Mutating a nanobody against a Mesotoga Nudix hydrolase domain protein

The target was a Nudix hydrolase domain-containing protein from Mesotoga: MKVEFYERCQIEDKKLMYAVVVSNYRGSWLFVRHKARTTWEIPGGRREYDEPIIETAHRELFEETGALKYVLTEVCDYSVTGDSPDYGRVYFAEIAELGQLPSFEIAARTLSTNLPDQMTYPDIQSQIFEKVLAIRERGHLF

The starting design was this nanobody: QVQLVESGGGLVQAEGSLRLSCLVSGDVFFIFIMGWYRQAPGKQREFVARIFLNDDTDYADSVRGRFTISKDNSKKTLYLQMGSLQPEDTAVYYCRLKGRKIYWGQGTQVTVSS

Here is the predicted structure of the unmutated complex.
């Protein structure tokens, strides 16, 4: 499965189906585990009906991590090729205050220095994570 | 039960200012987004401004630079400071909260005379 990356804000909002929020808390990366799964993933989720993608990003960040104070930055857009391209927007969240994990779809959250070993979509999410790291190393996103 | 009560509307001359308030009563759990919408006669309800959990704000292009959204969590109140008002801003203004559910106020009339 091929992931393609685009400059931030290049894909029209109406085409974006997902928000992915690569999240950092006190120098560690935050990953979440869905109640129905045994694997880890980057916080994020699907756009809801009539929701601009920036609302999806804020909503999914809170629902999945419990973040209360944070800076949210647009990083890039991506697509995943298949029968029909799915588009998403990648955000970076620098979290200052992390509350209790809300009682929604997430069973656990974890802090890690790198990607966890068992990712839900390891090929796609590893590429997204590495893209954010590469952009961060080139300069002034964060 | 959650209830939203808008106030601060009224009649104002062009270039004037108004401050709308939205008092939230009841226990509203996990509010992610608070905002203002408006509906002019014969038009669909349109987005005006929103404020997110992290205090980021977003505005419609037609009001950017003239309106300021803010909140006071201790008073359970959302505000819209409206400056440089024009006749085109005439509408019923609604408070909206988005949490597990979407909540709407009953609206407050703003009329801007020329």
């Amino acid at each position: 499965m091929k992931v393609e990356f685009y400059e931030r804000c290049q894909i029209e909002d109406k085409k974006l189906m997902y928000a992915v929020v690569v999240s950092n808390y006190r120098g560690s990366w935050l990953f979440v585990r869905h109640k129905a799964r045994t694997t880890w993933e980057i916080p994020g989720g699907r756009r809801e009906y009539d929701e601009p993608i920036i609302e999806t990003a804020h909503r999914e960040l809170f629902e999945e991590t419990g973040a209360l104070k944070y800076v949210l930055t647009e990083v890039c857009d991506y697509s995943v090729t298949g029968d029909s391209p799915d588009y998403g927007r990648v955000y970076f969240a620098e979290i200052a205050e992390l509350g209790q994990l809300p009682s929604f779809e997430i069973a656990a959250r974890t802090l890690s220095t790198n990607l966890p070993d068992q990712m839900t979509y390891p090929d796609i999410q590893s590429q997204i994570f590495e893209k954010v790291l590469a952009i961060r190393e080139r300069g002034h996103l964060f | 039960q959650v209830q939203l009560v808008e106030s601060g509307g009224g009649l104002v001359q062009a270039e004037g200012s108004l401050r709308l308030s939205c008092l939230v009563s009841g226990d509203v759990f996990f509010i992610f987004i608070m905002g203002w919408y408006r509906q002019a006669p014969g038009k669909q309800r349109e987005f005006v401004a929103r404020i997110f959990l992290n205090d980021d704000t977003d505005y419609a292009d037609s009001v950017r630079g003239r309106f300021t959204i803010s909140k006071d969590n201790s008073k359970k109140t959302l505000y819209l400071q409206m400056g440089s008002l024009q006749p085109e801003d005439t509408a019923v203004y609604y408070c909206r909260l988005k949490g597990r559910k979407i909540y709407w106020g009953q609206g407050t009339q703003v009329t801007v005379s020329s």

Numbering runs sequentially along each chain, with no antibody scheme. The nanobody sat across a target helix bearing Ile54, Glu55, His58, Arg59, Phe62 and Glu63. CDR1 and CDR2 laid hydrophobic side chains against it, and CDR2 also reached a strand at target Leu68 and Tyr70. Binder Arg50 and Lys98 formed salt bridges with target Glu55, while binder Arg100 met a loop at target Phe104. All structures and binding outcomes here were computed, and none was measured.

1. The first variant put isoleucine in place of Phe52, proline in place of Leu53, phenylalanine in place of Asn54 and glycine in place of Arg100. The CDR2 residues had contacted the target's helix and strand, and Arg100 its Phe104. Predicted binding was much weaker, with no reliable placement of the nanobody. Any of the mutations could have been responsible.

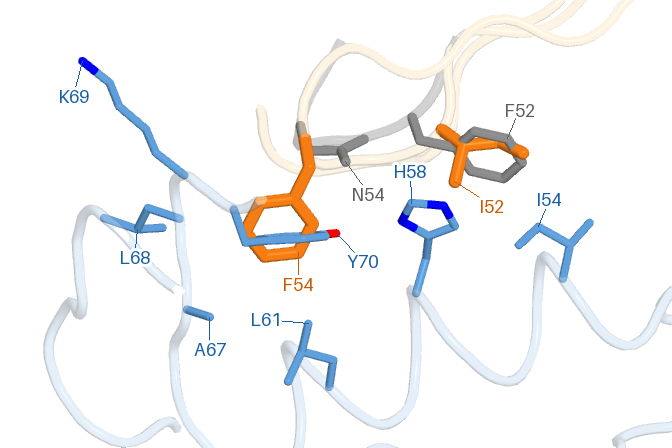
Phe54 and Ile52 overlaid on the earlier pose near target Ile54, His58 and Tyr70, with old side chains gray, new ones orange and target residues blue. These views use one predicted model apiece and draw its polar contacts as dashes; some don't hold up in repeat predictions, and the text doesn't count them.

2. Next came tyrosine in place of Phe32, lysine in place of Arg50, isoleucine in place of Phe52 and histidine in place of Arg96. Phe32 had touched target Phe62 and Glu63, Phe52 had covered Ile54, Glu55 and His58, and both arginines had reached Glu55, Arg96 only marginally. The modelled interaction got weaker. Lys50 kept the salt bridge, Tyr32 shifted to target Arg59, His96 made no stable contact and Ile52 retained only target His58. Reduced helix coverage may have contributed.

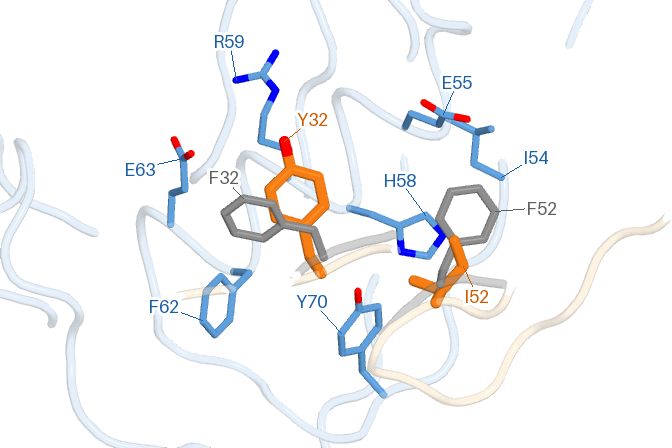
Tyr32 and Ile52 beside target Glu55, His58, Arg59 and Phe62.

3. Leucine went in place of Phe30, which had rested against target Phe62 and Phe104. Predicted binding was essentially unchanged, and the starting design remained the running best. Leu30 reached the same rings, suggesting that an aromatic side chain was unnecessary here.

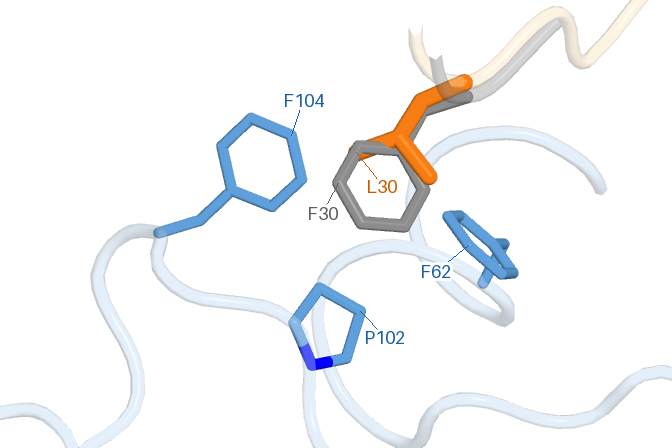
Leucine in place of Phe30, near target Phe62 and Phe104.

4. This variant combined leucine in place of Phe30, tyrosine in place of Phe32, leucine in place of Phe52 and isoleucine in place of Arg100. The originals had contacted the target's helix and Phe104. It was predicted to bind much more weakly, and its position was uncertain. Since Leu30 alone had been neutral, the other mutations or their combination were likelier causes.

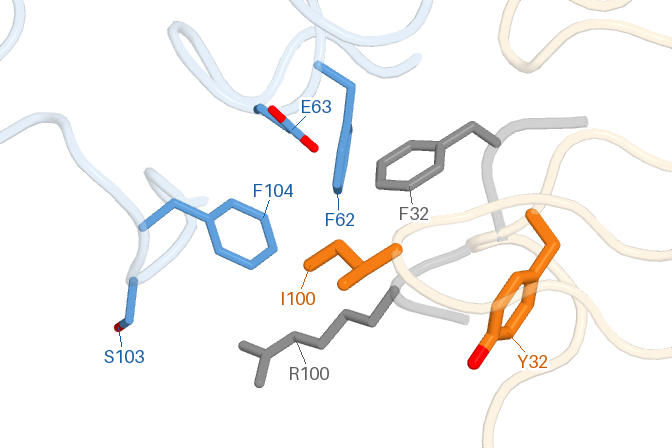
Ile100 and Tyr32 overlaid on the earlier pose near target Phe62, Glu63 and Phe104.

5. Methionine was tried in place of Arg100, the CDR3 residue lying against target Phe104. Predicted binding weakened. Met100 still touched that ring, so the contacts did not explain the loss, though a positive charge may suit this acidic neighborhood.

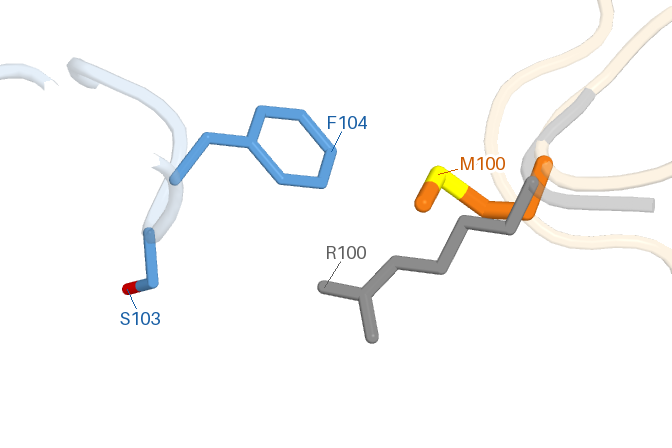
Methionine in place of Arg100, beside target Ser103 and Phe104.

6. Tyrosine in place of Arg50 changed a residue that had lain against target Glu55 and formed a salt bridge with it. The modelled interaction got much weaker, and no dependable binding geometry emerged. A neutral ring cannot balance a carboxylate's charge, and its bulk may also have fitted poorly.

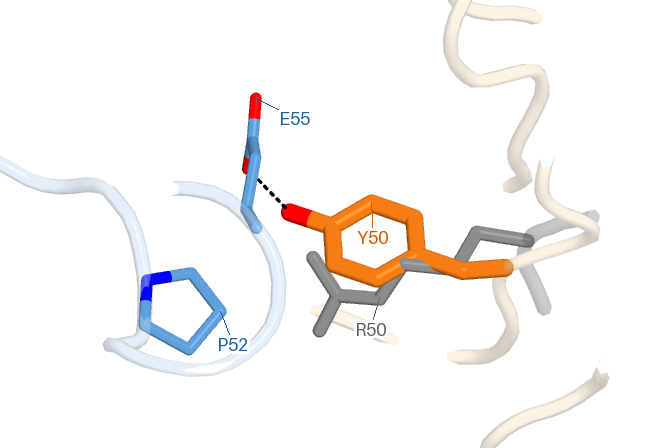
Tyrosine in place of Arg50, near target Pro52 and Glu55.

7. Here the mutations were isoleucine in place of Phe52, methionine in place of Leu53, histidine in place of Arg96 and lysine in place of Arg100. The first pair had covered the target's helix and Leu68, while Arg96 had grazed Glu55 and Arg100 had met Phe104. Predicted binding fell sharply, without a trustworthy complex. Every variant lacking Phe52 had fared poorly, but none had isolated that position.

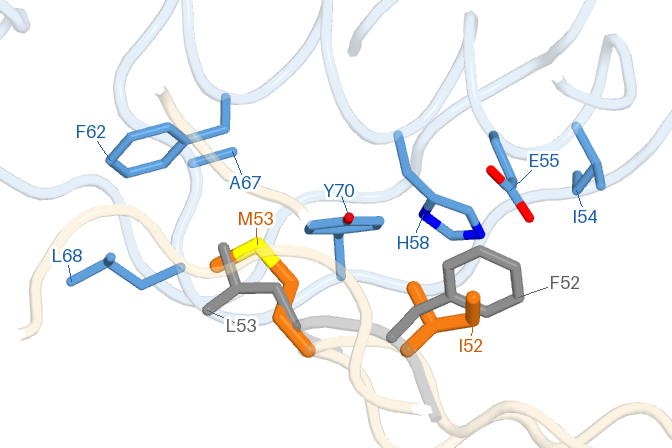
Met53 and Ile52 near target Ile54, His58, Phe62 and Leu68.

8. Proline went in place of Arg50, the salt-bridge partner of target Glu55. This variant was predicted to bind more weakly. Pro50 made no lasting contact, and binder Lys98 also lost its bridge to Glu55. Binder Tyr37 gained a hydrogen bond to that glutamate, and binder Phe47 met target Pro52, which may explain why proline cost less than tyrosine had.

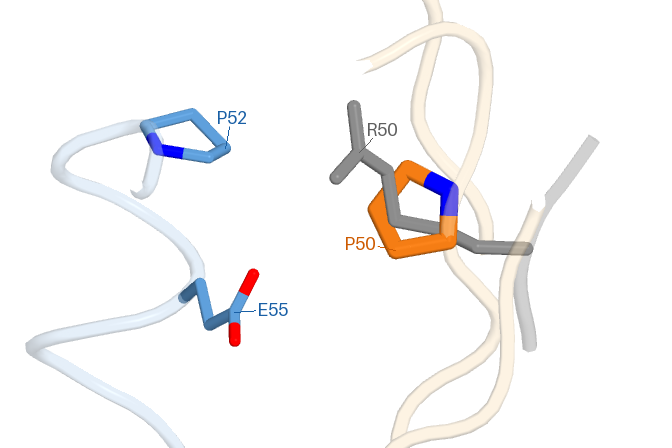
Proline in place of Arg50, near target Pro52 and Glu55.

9. Isoleucine was tested in place of Asn54, which had touched target Tyr70 and hydrogen-bonded to its backbone. The modelled interaction got far weaker, leaving the nanobody's placement unresolved. Isoleucine's side chain cannot hydrogen-bond, so it may have left a polar backbone group on the target strand without a partner.

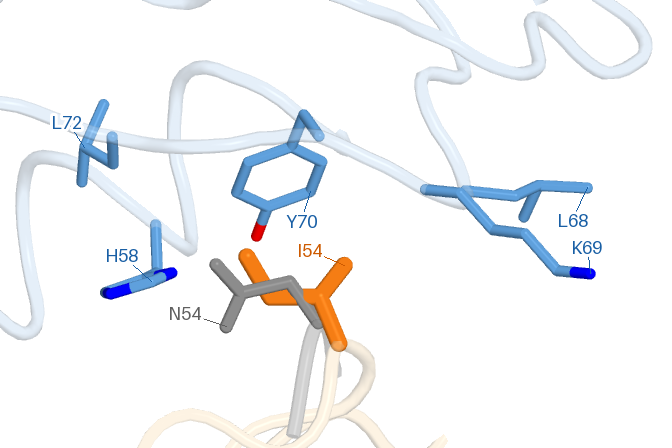
Isoleucine in place of Asn54, overlaid on the earlier pose near target Leu68 and Tyr70.

10. This variant had isoleucine in place of Phe32, methionine in place of Leu53, glycine in place of Asn54 and methionine in place of Arg100. Those residues had contacted target Phe62, Glu63, Leu68, Tyr70 and Phe104. It was predicted to bind much more weakly and gave no credible arrangement. Met100 had already been costly alone, and losing Asn54 probably added to the damage.

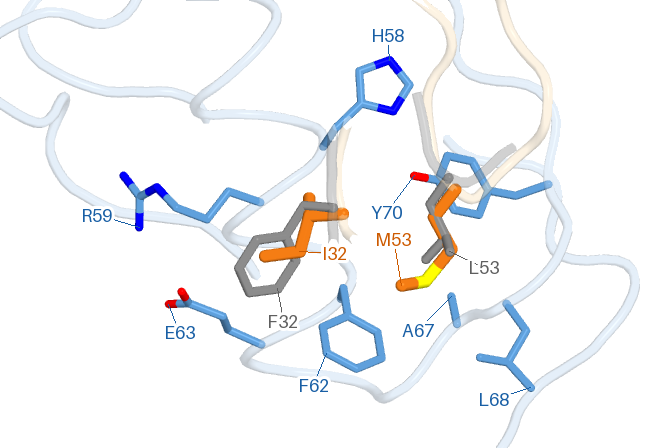
Met53 and Ile32 near target Phe62, Glu63 and Leu68.

11. Serine in place of Leu53 altered the side chain lying against target Phe62 and Leu68. Predicted binding got weaker. Ser53 only brushed target Tyr70, and was probably too small and polar to cover the hydrophobic patch.

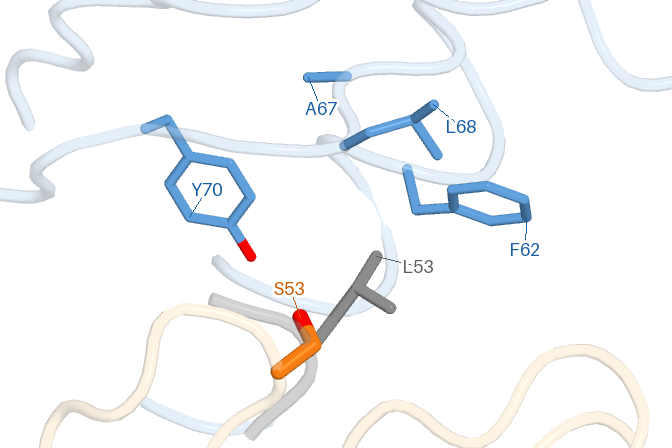
Serine in place of Leu53, near target Phe62, Leu68 and Tyr70.

12. Tyrosine went in place of the same Leu53, between target Phe62 and Leu68. The modelled interaction got stronger, making this the running best. Tyr53 lay along target His58, Arg59 and Phe62. Binder Ile31 gained target Phe62, Ile33 gained Arg59 and Arg50 gained Pro52, while binder Phe32 left the interface and Lys98 lost its bridge to Glu55. The larger side chain seemed to have settled the nanobody differently on the helix.

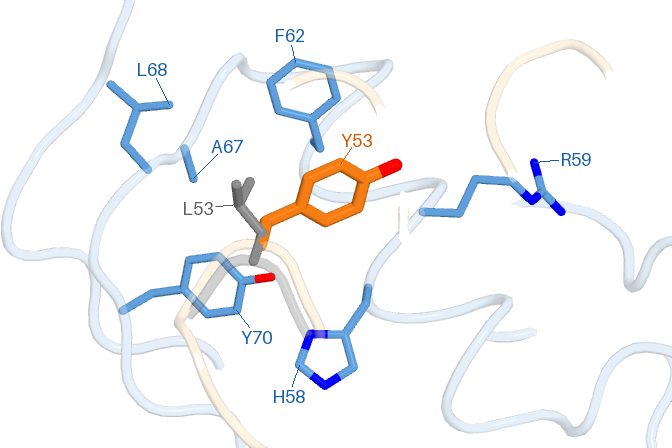
Tyrosine in place of Leu53, beside target His58, Arg59 and Phe62.

13. On the Tyr53 design, leucine was tried in place of Ile33, which had touched target Glu55 and Arg59. Predicted binding was much weaker. Leu33 kept only Glu55, binder Ile31 lost target Phe62, and binder Tyr53 moved from target His58 toward Leu68. The two amino acids are isomers, so the fit probably depended on isoleucine's branching close to the backbone.

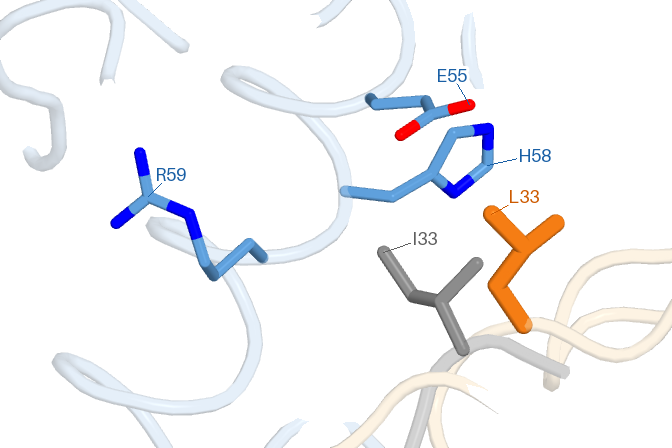
Leucine in place of Ile33, near target Glu55, His58 and Arg59.

14. The next variant carried threonine in place of both Val28 and Phe30, tryptophan in place of Phe32 and isoleucine in place of Tyr53. Tyr53 had covered target His58, Arg59 and Phe62, whereas of the others only Phe30 had even grazed the target. It was predicted to bind more tightly and became the running best. Ile53 touched only target Phe62, the new CDR1 residues made no stable contacts, and binder Arg50 lost target Pro52. The contacts did not explain the gain, and no single mutation could be credited.

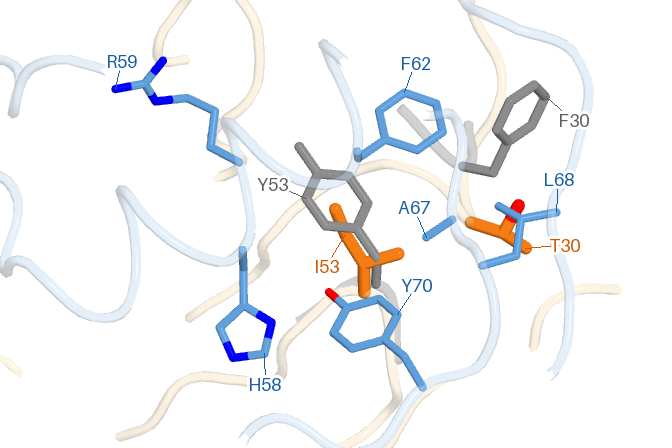
Ile53 and Thr30, with target His58, Arg59 and Phe62.

15. With those mutations carried forward, methionine went in place of Asn54, still hydrogen-bonded to the backbone of target Tyr70. The modelled interaction weakened greatly, and the nanobody could not be placed reliably. A flexible nonpolar side chain did no better than a branched one, again suggesting a need for the polar contact.

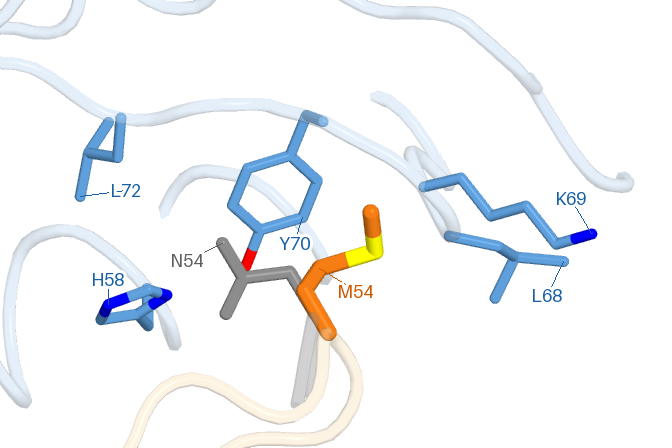
Methionine in place of Asn54, overlaid on the earlier pose near target Leu68 and Tyr70.

16. This variant introduced valine in place of Ile31, glycine in place of Ile33, serine in place of Asn54 and tyrosine in place of Arg96. The isoleucines had touched target Phe62, Glu55 and Arg59, Asn54 had held Tyr70, and Arg96 by now had a salt bridge to Glu55. Predicted binding dropped steeply, with no convincing complex. So much changed that serine's own suitability remained unknown.

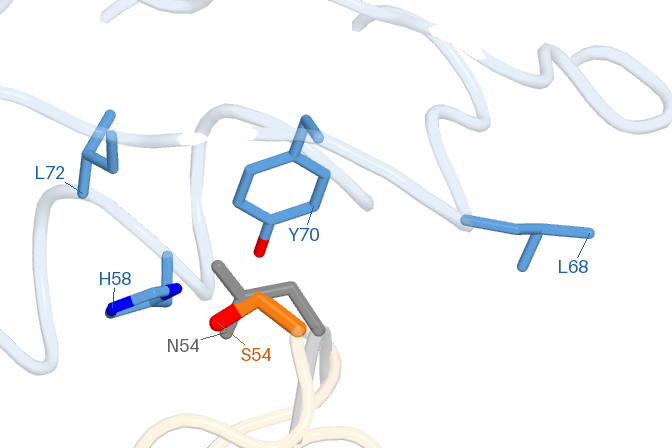
Serine in place of Asn54, overlaid on the earlier pose near target His58 and Tyr70.

17. Threonine was put in place of Ile102, a CDR3 residue with no consistent target contact. This variant was predicted to bind more tightly and took over as the running best. Thr102 hydrogen-bonded to target Asp50, binder Arg96 gained a hydrogen bond to that residue's backbone, and binder Lys98 formed a salt bridge with it. The small hydroxyl-bearing side chain probably helped CDR3 engage this acidic loop.

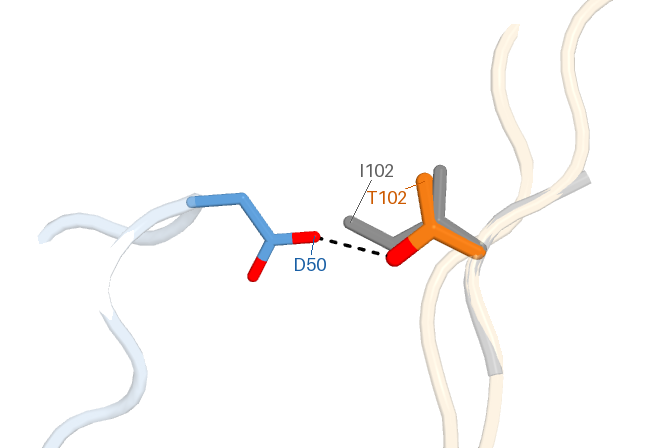
Threonine in place of Ile102, beside target Asp50.

18. On the Thr102 design, proline went in place of Asn54, the partner of target Tyr70. The modelled interaction got much weaker, and the binding geometry was uncertain. Proline has no side-chain amide for the hydrogen bond and may also have distorted CDR2.

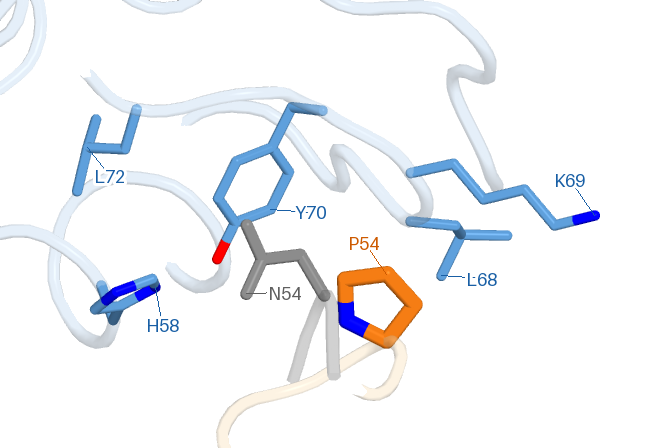
Proline in place of Asn54, near target Leu68, Lys69 and Tyr70.

The best design overall was variant 17, with Thr28, Thr30, Trp32, Ile53 and Thr102. It had a confidently modelled interface and was predicted to bind much more tightly than the starting design: QVQLVESGGGLVQAEGSLRLSCLVSGDTFTIWIMGWYRQAPGKQREFVARIFINDDTDYADSVRGRFTISKDNSKKTLYLQMGSLQPEDTAVYYCRLKGRKTYWGQGTQVTVSS

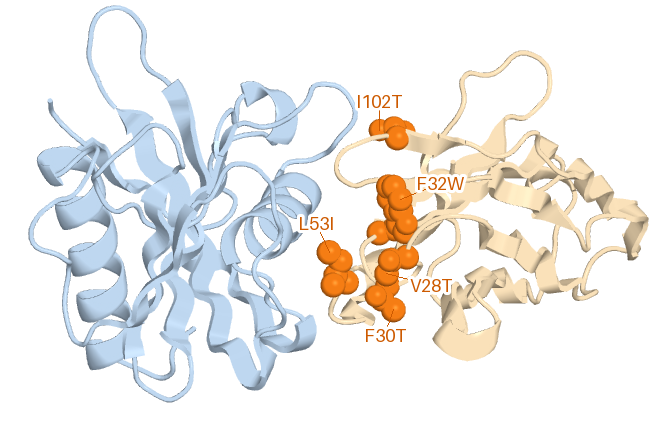
The final complex, with the target pale blue, the binder pale orange and side chains differing from the start as orange spheres.

On the target's helix, the predictions favored hydrophobic cover of the right shape: binder Ile33 against Glu55 and Arg59, Phe52 over Ile54, Glu55 and His58, and Ile31 with a sizeable residue at 53, such as isoleucine or tyrosine, against Phe62. At the strand they favored binder Asn54, hydrogen-bonded to the backbone of target Tyr70. Binder positions 28, 30 and 32 ended without stable contacts.

Around the target's acidic residues, they favored positive charges and hydrogen-bond donors. In the best design, binder Arg50 and Arg96 paired with target Glu55, Lys98 with Glu48 and Asp50, and Thr102 with Asp50. Binder Arg100 lay against target Phe104 and bridged to Glu63 and Glu105. The predictions argued against nonpolar replacements for binder Asn54, neutral residues at 50 or 100, serine at 53 and leucine at 33.